# Side chain by side chain: a minibinder for Regulator of nucleoside diphosphate kinase

The target was Regulator of nucleoside diphosphate kinase, from Spongiibacteraceae.

Target sequence: MLTNLDDEYLLIKESDYLSLTEFIKCNRSEATVALAEEMRKAKVLADEGFPDNVVSLNATVDFFDPELSKESKVTLVLPWQADLTKRKVSILSPVGCALIGLRTGKRINWPLLNGKTRTLDIVGVSQMQKRKIRSRA

Starting minibinder: SIEEILDKMSSKQLLKAYKIIDKKIKKARAKKDKKAMSELIEIENLISLVMMNRGFFYPGANEALENFYKKHPEEKKEREKIEKEVLKEYKKKQ

A model of the two together, with the target as the first chain:
């Protein structure tokens, strides 16, 4: 089980909380139970004013890999949206489950097939452009 | 693109490629060949991303697997073997 090293509350946007809760209700598995447990620990905040540096659903997360001295990106998505060619990672994956609600400055473990992990720094979050309340412009 | 190439490979092919990549990384590190290391590690990270999206590290991600199996029906037969090998290597670190 992954643990956050800094023991902070996760911050989850209200719209994400609703979407993920509905997904979990409709899709029972070990992965969705684990996600539900992580979400139970989270503080839910209104979409208005949600911090720009906190990972939310559909956000693109920039990582820094110290060994490569390079940045890389993934976009956190629901499972059916996962797509390697666009670097979209499922919320149910170990990385995805660990990402939701973290802020810049935190680290995650990237699993490798040889049983090792690579620690990557979260250096940026690019939020999905606010789905405008389209009825207002 | 390398992402497109990796996405088309079977999980069995990816595991074989990973083992070759892992050996090459060890050799490049011993030679202090930073350019080769950087290129090989990028491929290693992408292989892991593919395998994550195929559910190998977290077997409950069935929706992503549905699309994968449409493209790779032969992999269903090898799934249990590949999952066992991946989990075996993962647990050695713990």
């Amino acid at each position: 089980m992954l643990t956050n090293l800094d023991d902070e509350y996760l911050l989850i946007k209200e719209s994400d909380y609703l979407s993920l809760t509905e997904f979990i209700k409709c899709n029972r598995s070990e992965a969705t139970v684990a996600l539900a447990e992580e979400m139970r620990k989270a503080k839910v905040l209104a979409d208005e004013g949600f911090p720009d540096n906190v990972v939310s659903l559909n956000a693109t997360v920039d990582f820094f890999d110290p060994e490569l001295s390079k940045e890389s990106k993934v976009t956190l998505v629901l499972p059916w949206q996962a797509d390697l060619t666009k670097r979209k990672v499922s919320i149910l994956s170990p990385v995805g489950c660990a990402l939701i609600g973290l802020r810049t400055g935190k680290r995650i473990n990237w699993p490798l097939l040889n049983g090792k992990t690579r620690t990557l720094d979260i250096v940026g979050v690019s939020q999905m452009q606010k789905r405008k309340i389209r009825s207002r412009a | 693109s390398i992402e497109e190439i990796l996405d088309k490979m079977s999980s069995k092919q990816l595991l074989k490629a990973y083992k070759i990549i892992d050996k090459k990384i060890k050799k490049a590190r011993a030679k202090k060949d930073k350019k080769a290391m950087s290129e090989l590690i990028e491929i290693e990270n992408l292989i892991s991303l593919v395998m994550m999206n195929r559910g190998f590290f977290y077997p409950g991600a069935n929706e992503a697997l549905e699309n994968f199996y449409k493209k790779h029906p032969e992999e269903k037969k090898e799934r249990e073997k590949i999952e066992k090998e991946v989990l075996k290597e993962y647990k050695k670190k713990q």

Every binding outcome here was computed from predicted structures, and nothing was measured.

## 1. F57V

The binder with F57V was predicted to underperform its parent, the starting design. Phe57 sat in a binder loop and rested against the target's Pro94, Pro111, Leu112 and Leu113. With valine there, the binder could not be placed reliably on the target. Valine is also hydrophobic, but it probably lacked the reach and broad face needed to cover this patch, and Phe57 stayed.

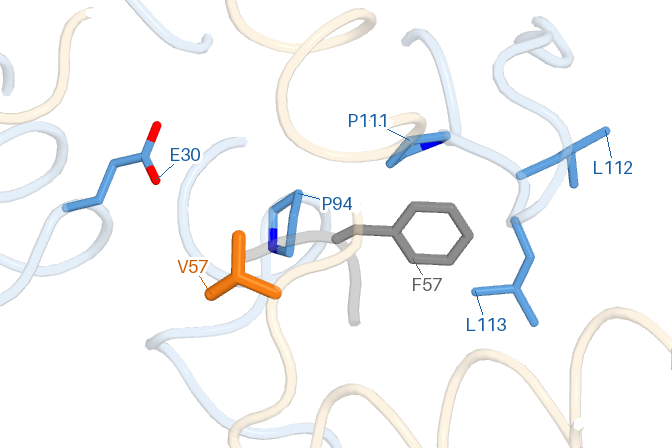
F57V beside target Pro94, Pro111, Leu112 and Leu113, with the old side chain in gray, the new one in orange and target residues in blue. The close-ups each come from a single predicted structure, whose polar contacts are dashed; some don't hold up in repeat predictions, and the text doesn't count them.

## 2. S48D

The modelled affinity with S48D trailed that of the parent. Ser48, on binder helix 3, had hydrogen-bonded to the backbone of target Pro111 and touched target Leu112, whereas the aspartate variant gave no convincing complex. A serine hydroxyl can donate a hydrogen bond and a charged aspartate cannot, so the substitution may have broken that bond while pushing a charge against a nonpolar surface. It was dropped.

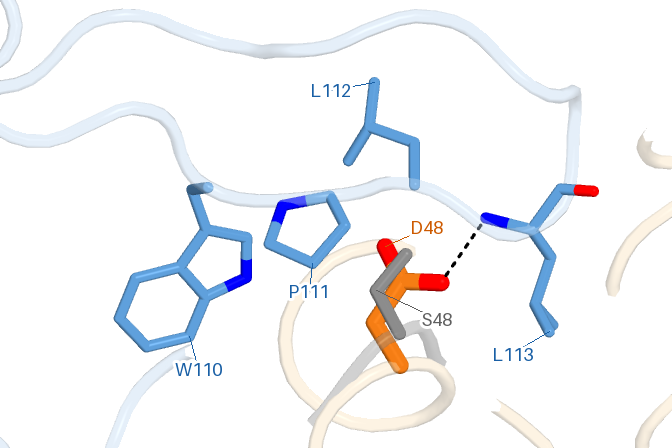
S48D with target Trp110, Pro111, Leu112 and Leu113.

## 3. E44S

E44S likely disfavored complex formation, according to the prediction. Glu44, also on binder helix 3, had lain against target Leu112 and formed a salt bridge with target Arg118. Serine left the binding arrangement uncertain, presumably because it offered neither the length for the first contact nor the charge for the second. The starting design remained the parent.

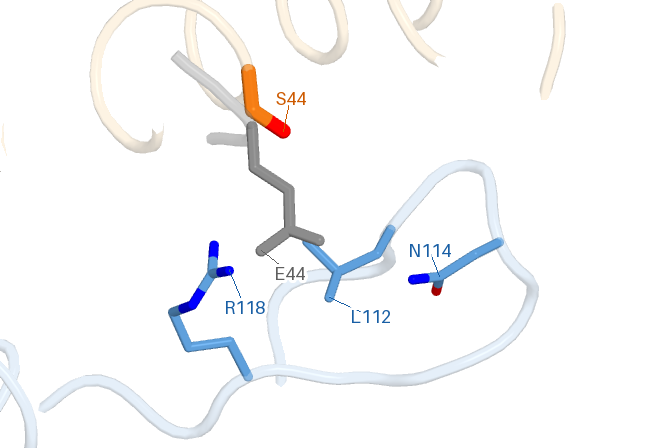
E44S with target Leu112, Asn114 and Arg118.

## 4. E4K, Y18D and V50A

With E4K, Y18D and V50A together, binding was expected to increase greatly over the parent. On binder helix 1, Lys4 settled against target Thr85, which Glu4 had only grazed. On helix 2, Asp18 kept Tyr18's contact with target Leu113 but gave up its packing and hydrogen bonds with target Asn114. On helix 3, Ala50 touched target Leu84, as valine had.

Elsewhere, binder Asp7, Leu15 and Ser38 gained contacts with target Thr85, Leu113 and Leu68, respectively, while binder Asn53 lost a hydrogen bond to the backbone of target Ser90. Smaller side chains at positions 18 and 50 may have let the helices seat better, although this variant alone could not assign credit. All three substitutions passed into the new parent.

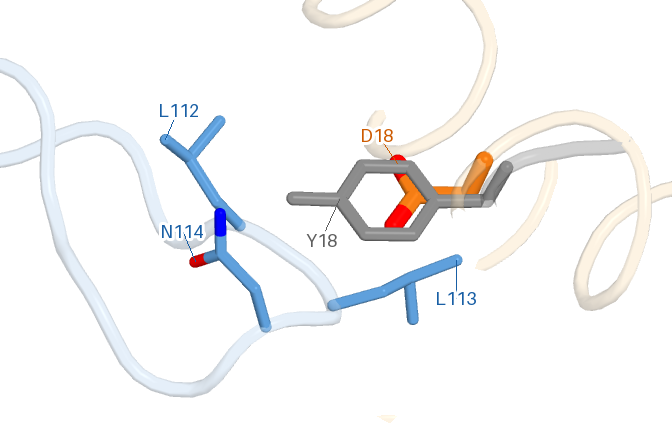
Y18D with target Leu112, Leu113 and Asn114.

## 5. G60E, A61F and A64Y

The variant combining G60E, A61F and A64Y showed a loss in computed affinity. In the binder loop, Glu60 skimmed target Ser29 and Glu30 much as glycine had, and Phe61 found no lasting partner where alanine had brushed target Ala31. On helix 4, Tyr64 made new contacts with target Pro79 and Trp80.

Binder Met52 also gained a contact with target Pro94, but binder Ser38 lost its hydrogen bonds to target Ser69, and binder Phe57 came away from target Leu112. The added bulk may have disturbed more than it contributed. No single substitution could be blamed, and none was kept.

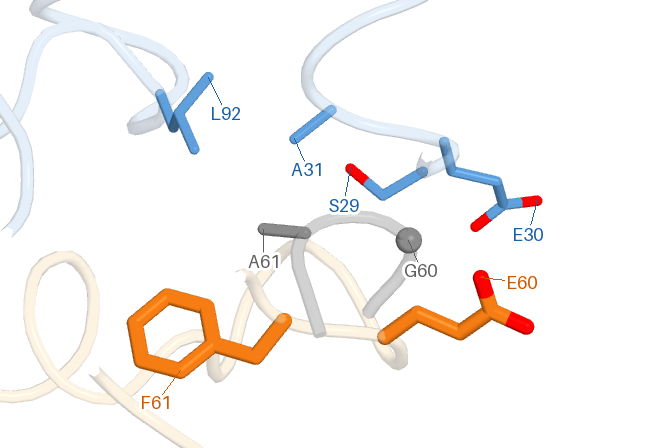
G60E and A61F with target Ser29, Glu30, Ala31 and Leu92.

## 6. E42K

The binder carrying E42K was predicted to bind less well than the parent. Glu42, on binder helix 3, had formed a salt bridge with target Arg87. Lysine removed that pairing and brought a positive charge close to target Lys70. Trading attraction for repulsion was the likely cost, so Glu42 was retained.

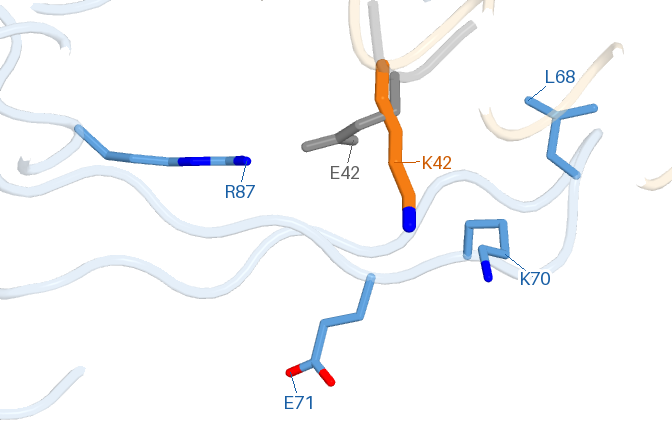
E42K with target Leu68, Lys70, Glu71 and Arg87.

## 7. I47G

The predicted affinity with I47G roughly equalled the parent's. Both isoleucine and glycine at this site on binder helix 3 made only glancing contact with target Leu113, which may explain why losing the side chain mattered so little. The binder did shift, and its Leu49 lost contact with target Arg87. The parent kept Ile47.

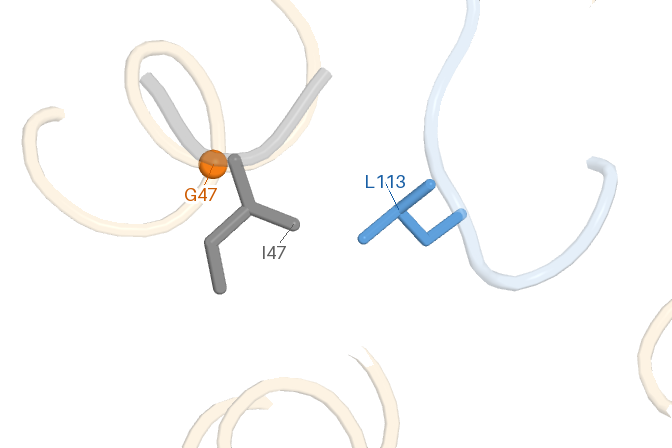
I47G with target Leu113.

## 8. A50I

A50I was predicted to strongly disfavor complex formation. Ala50, on binder helix 3, had sat against target Leu84, and with isoleucine no dependable bound arrangement emerged. Space here was probably limited: valine had been accommodated in the starting design, but the still larger isoleucine may have held the helix away from the target. Alanine stayed.

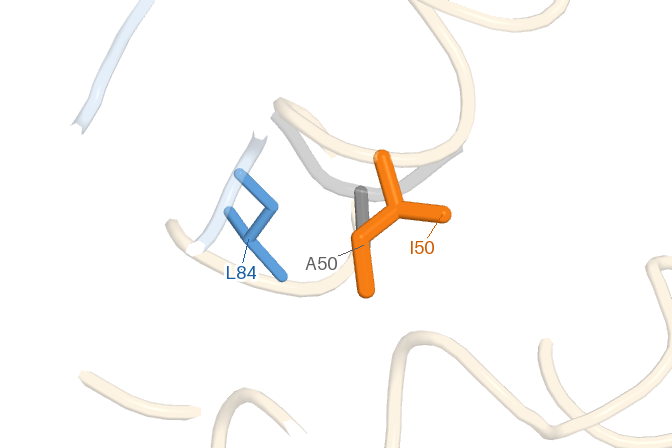
A50I with target Leu84.

## 9. D22T

After D22T, binding was expected to stay about level with the parent. Asp22, on binder helix 2, had hydrogen-bonded to target Asn114, which threonine only brushed. The bond apparently added little, as often happens when water can satisfy the same polar groups. The substitution was not carried forward.

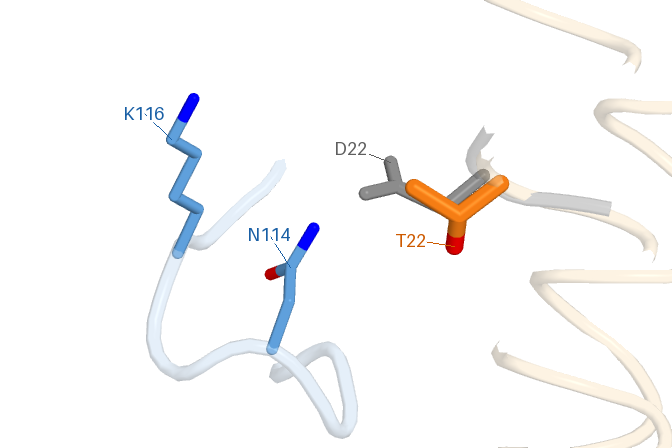
D22T with target Asn114 and Lys116.

## 10. S38N

Variant S38N brought essentially no change in modelled affinity. Ser38, on binder helix 3, had touched target Leu68 and Ser69 and hydrogen-bonded to the latter's side chain and backbone. Asparagine kept the contact with target Leu68 and bonded to that residue's backbone instead. One polar arrangement seemed to stand in for the other, and the parent was unchanged.

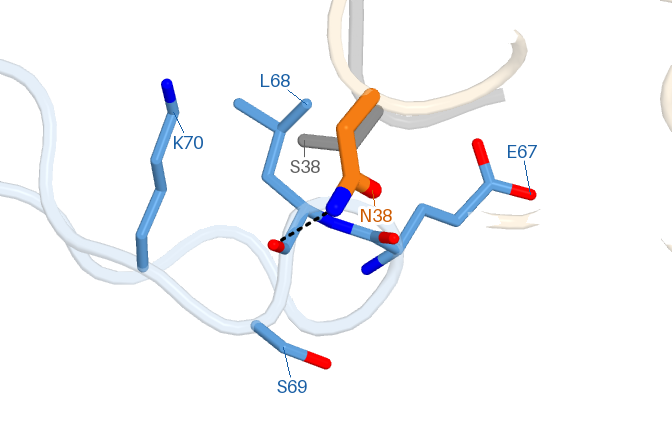
S38N with target Glu67, Leu68, Ser69 and Lys70.

## 11. F68Y

The binder with F68Y was predicted to outbind the parent. Neither ring at this position on binder helix 4 made sustained contact with the target, so direct contacts did not explain the gain.

Elsewhere, binder Tyr58 gained a hydrogen bond to the backbone of target Ser93, and binder Pro59 and Tyr90 met target Glu30 and Pro94, respectively. Binder Ser38 lost its bonds to target Ser69. The new hydroxyl may have acted indirectly, by adjusting the binder's own packing. This variant became the parent.

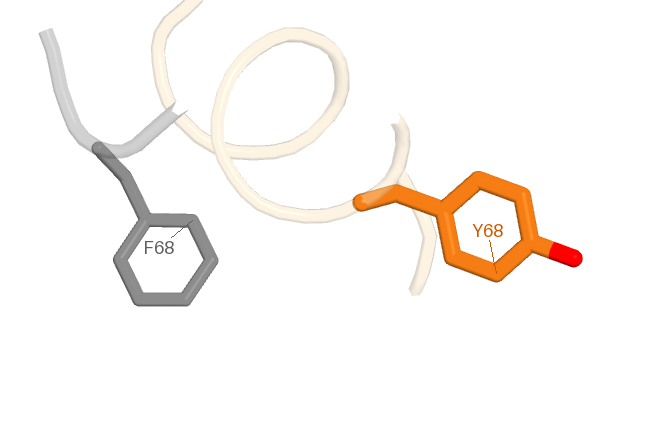
F68Y, with the old binder laid onto the new pose and no target residue near enough to draw.

## 12. E3F

The computed affinity with E3F fell far below the parent's. Glu3, on binder helix 1, had touched target Leu84 and Thr85 and formed a salt bridge with target Arg87. Phenylalanine lay against target Thr85 and Arg87 but could not supply that bridge.

The binder shifted, its Lys4 and Asp7 leaving target Thr85 and its Leu46 leaving target Arg87. This suggested that the charge pair helped hold a wider set of contacts in place. Glu3 was kept.

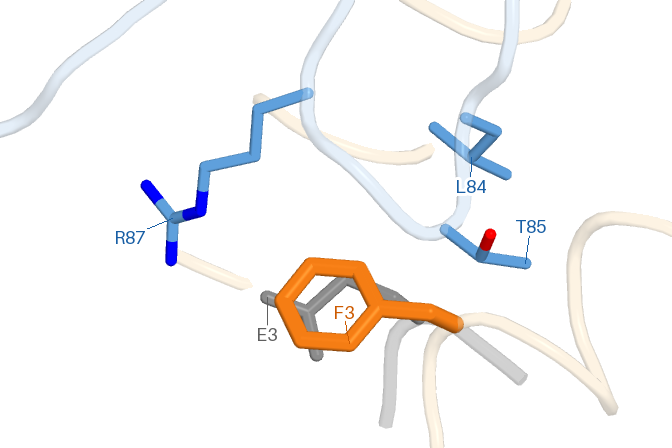
E3F with target Leu84, Thr85 and Arg87.

## 13. N53L

N53L likely hindered complex formation, as modelled. Asn53, on binder helix 3, had touched target Ala82 and hydrogen-bonded to the backbone of target Lys88. Leucine contacted target Ala82 and Leu84 but lost the bond, and binder Tyr90 parted from target Pro94. Extra hydrophobic contact apparently did not repay those losses, and the substitution was discarded.

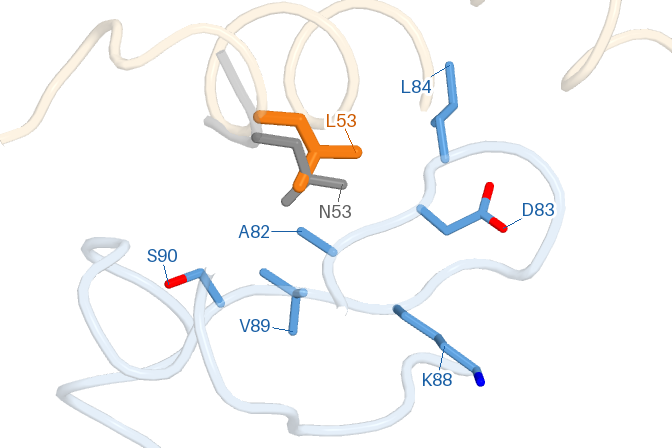
N53L with target residues including Ala82, Leu84, Lys88 and Ser90.

## 14. N53F, F57A and A61L

Once N53F, F57A and A61L were combined, binding was expected to drop sharply relative to the parent. Binder Asn53 had bonded to the backbone of target Lys88, binder Phe57 had covered the target's proline and leucine patch, and binder Ala61 had only grazed target Ser29. The variant yielded no trustworthy complex.

The earlier losses at positions 53 and 57 made both plausible causes, but the three effects could not be separated. None of the substitutions was retained.

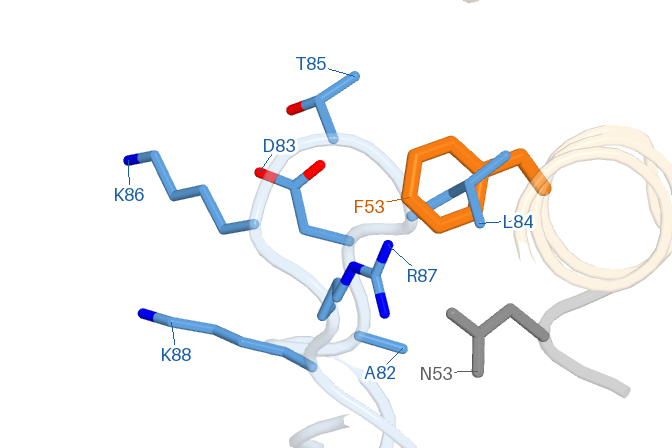
N53F, with the variant laid onto the earlier design's pose beside target Ala82 through Lys88.

## 15. A61P

Variant A61P showed a gain in predicted affinity. Proline, like alanine at this binder loop position, scarcely reached target Ser29, but binder Ser38 recovered its hydrogen bonds to target Ser69. Because proline restricts backbone motion, it may have steadied the loop carrying binder Phe57 and Tyr58, although the local contacts did not establish a cause. A61P joined the parent.

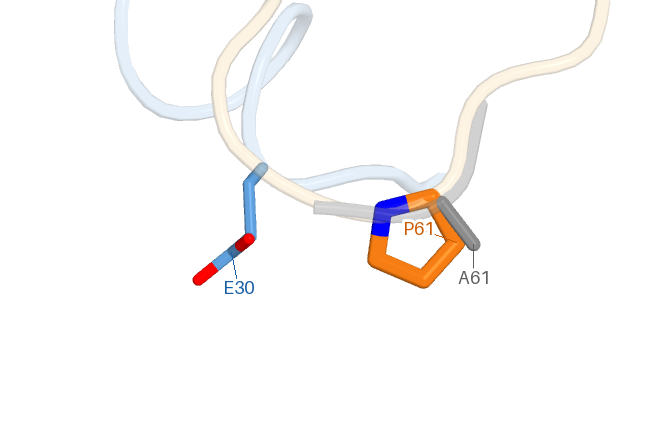
A61P with target Glu30.

## 16. D18Y

The binder with D18Y was predicted to fall far short of the parent. Asp18, on binder helix 2, had rested against target Leu113, and restoring the original tyrosine left no well-defined complex.

This reversal isolated one substitution from variant 4 and supported a role for Asp18, at least in this later parent. Tyrosine had fitted in the starting design, so its ring may have become awkward only as the surrounding interface changed. Asp18 stayed.

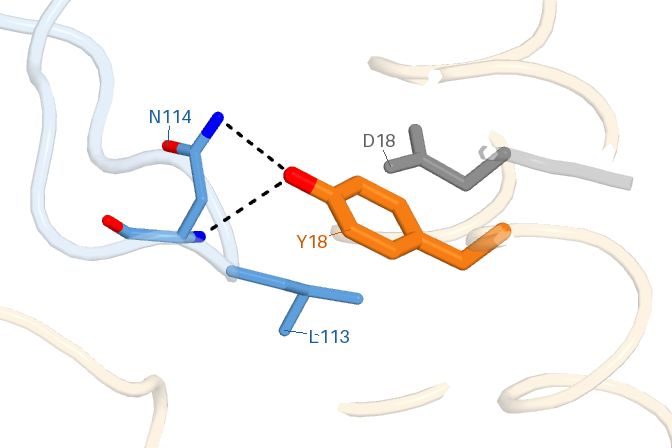
D18Y with target Leu113 and Asn114.

## 17. F57T

The modelled affinity with F57T lagged far behind the parent's. In the binder loop, Phe57 had still covered target Pro94, Pro111, Leu112 and Leu113, and the threonine variant could not be positioned with confidence. As with valine, a short, branched side chain probably could not span the patch, and threonine's hydroxyl offered little to a nonpolar surface. Phe57 was retained.

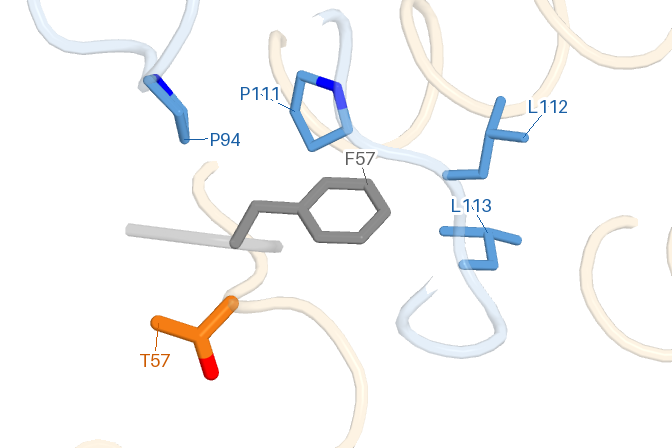
F57T with target Pro94, Pro111, Leu112 and Leu113.

## The resulting design

The best design was variant 15, which carried E4K, Y18D, V50A, A61P and F68Y. Its interface was modelled with confidence, and it was predicted to bind far better than the starting design.

Final minibinder: SIEKILDKMSSKQLLKADKIIDKKIKKARAKKDKKAMSELIEIENLISLAMMNRGFFYPGPNEALENYYKKHPEEKKEREKIEKEVLKEYKKKQ

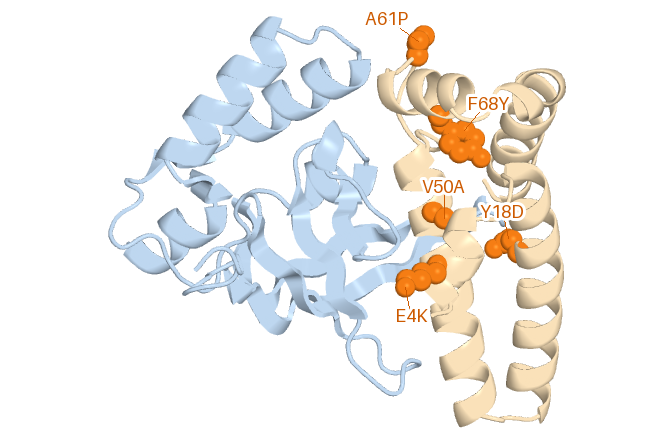
The whole final complex, with the target in pale blue, the binder in pale orange and side chains that differ from the start as orange spheres.

## What this target wants from a binder

The predictions favored a large aromatic side chain at binder position 57, covering target Pro94, Pro111, Leu112 and Leu113. Binder Leu49, Met52 and Tyr58 supplied further packing, though they were never varied. Acidic residues were preferred at binder positions 3 and 42, facing target Arg87, and at 44, facing target Arg118. Compact hydrogen-bond donors suited binder positions 48 and 53, where serine and asparagine reached the target's backbone.

Modest size was favored at binder Ala50 and Asp18, against target Leu84 and Leu113, respectively. Binder Pro61 and Tyr68 improved predicted binding with little or no direct contact, while positions 22, 38 and 47 each tolerated the one alternative tried.

The predictions argued against shrinking binder Phe57, removing or reversing the charges at 3, 42 and 44, adding bulk at 18 or 50, and replacing the donors at 48 and 53 with side chains unable to make their hydrogen bonds.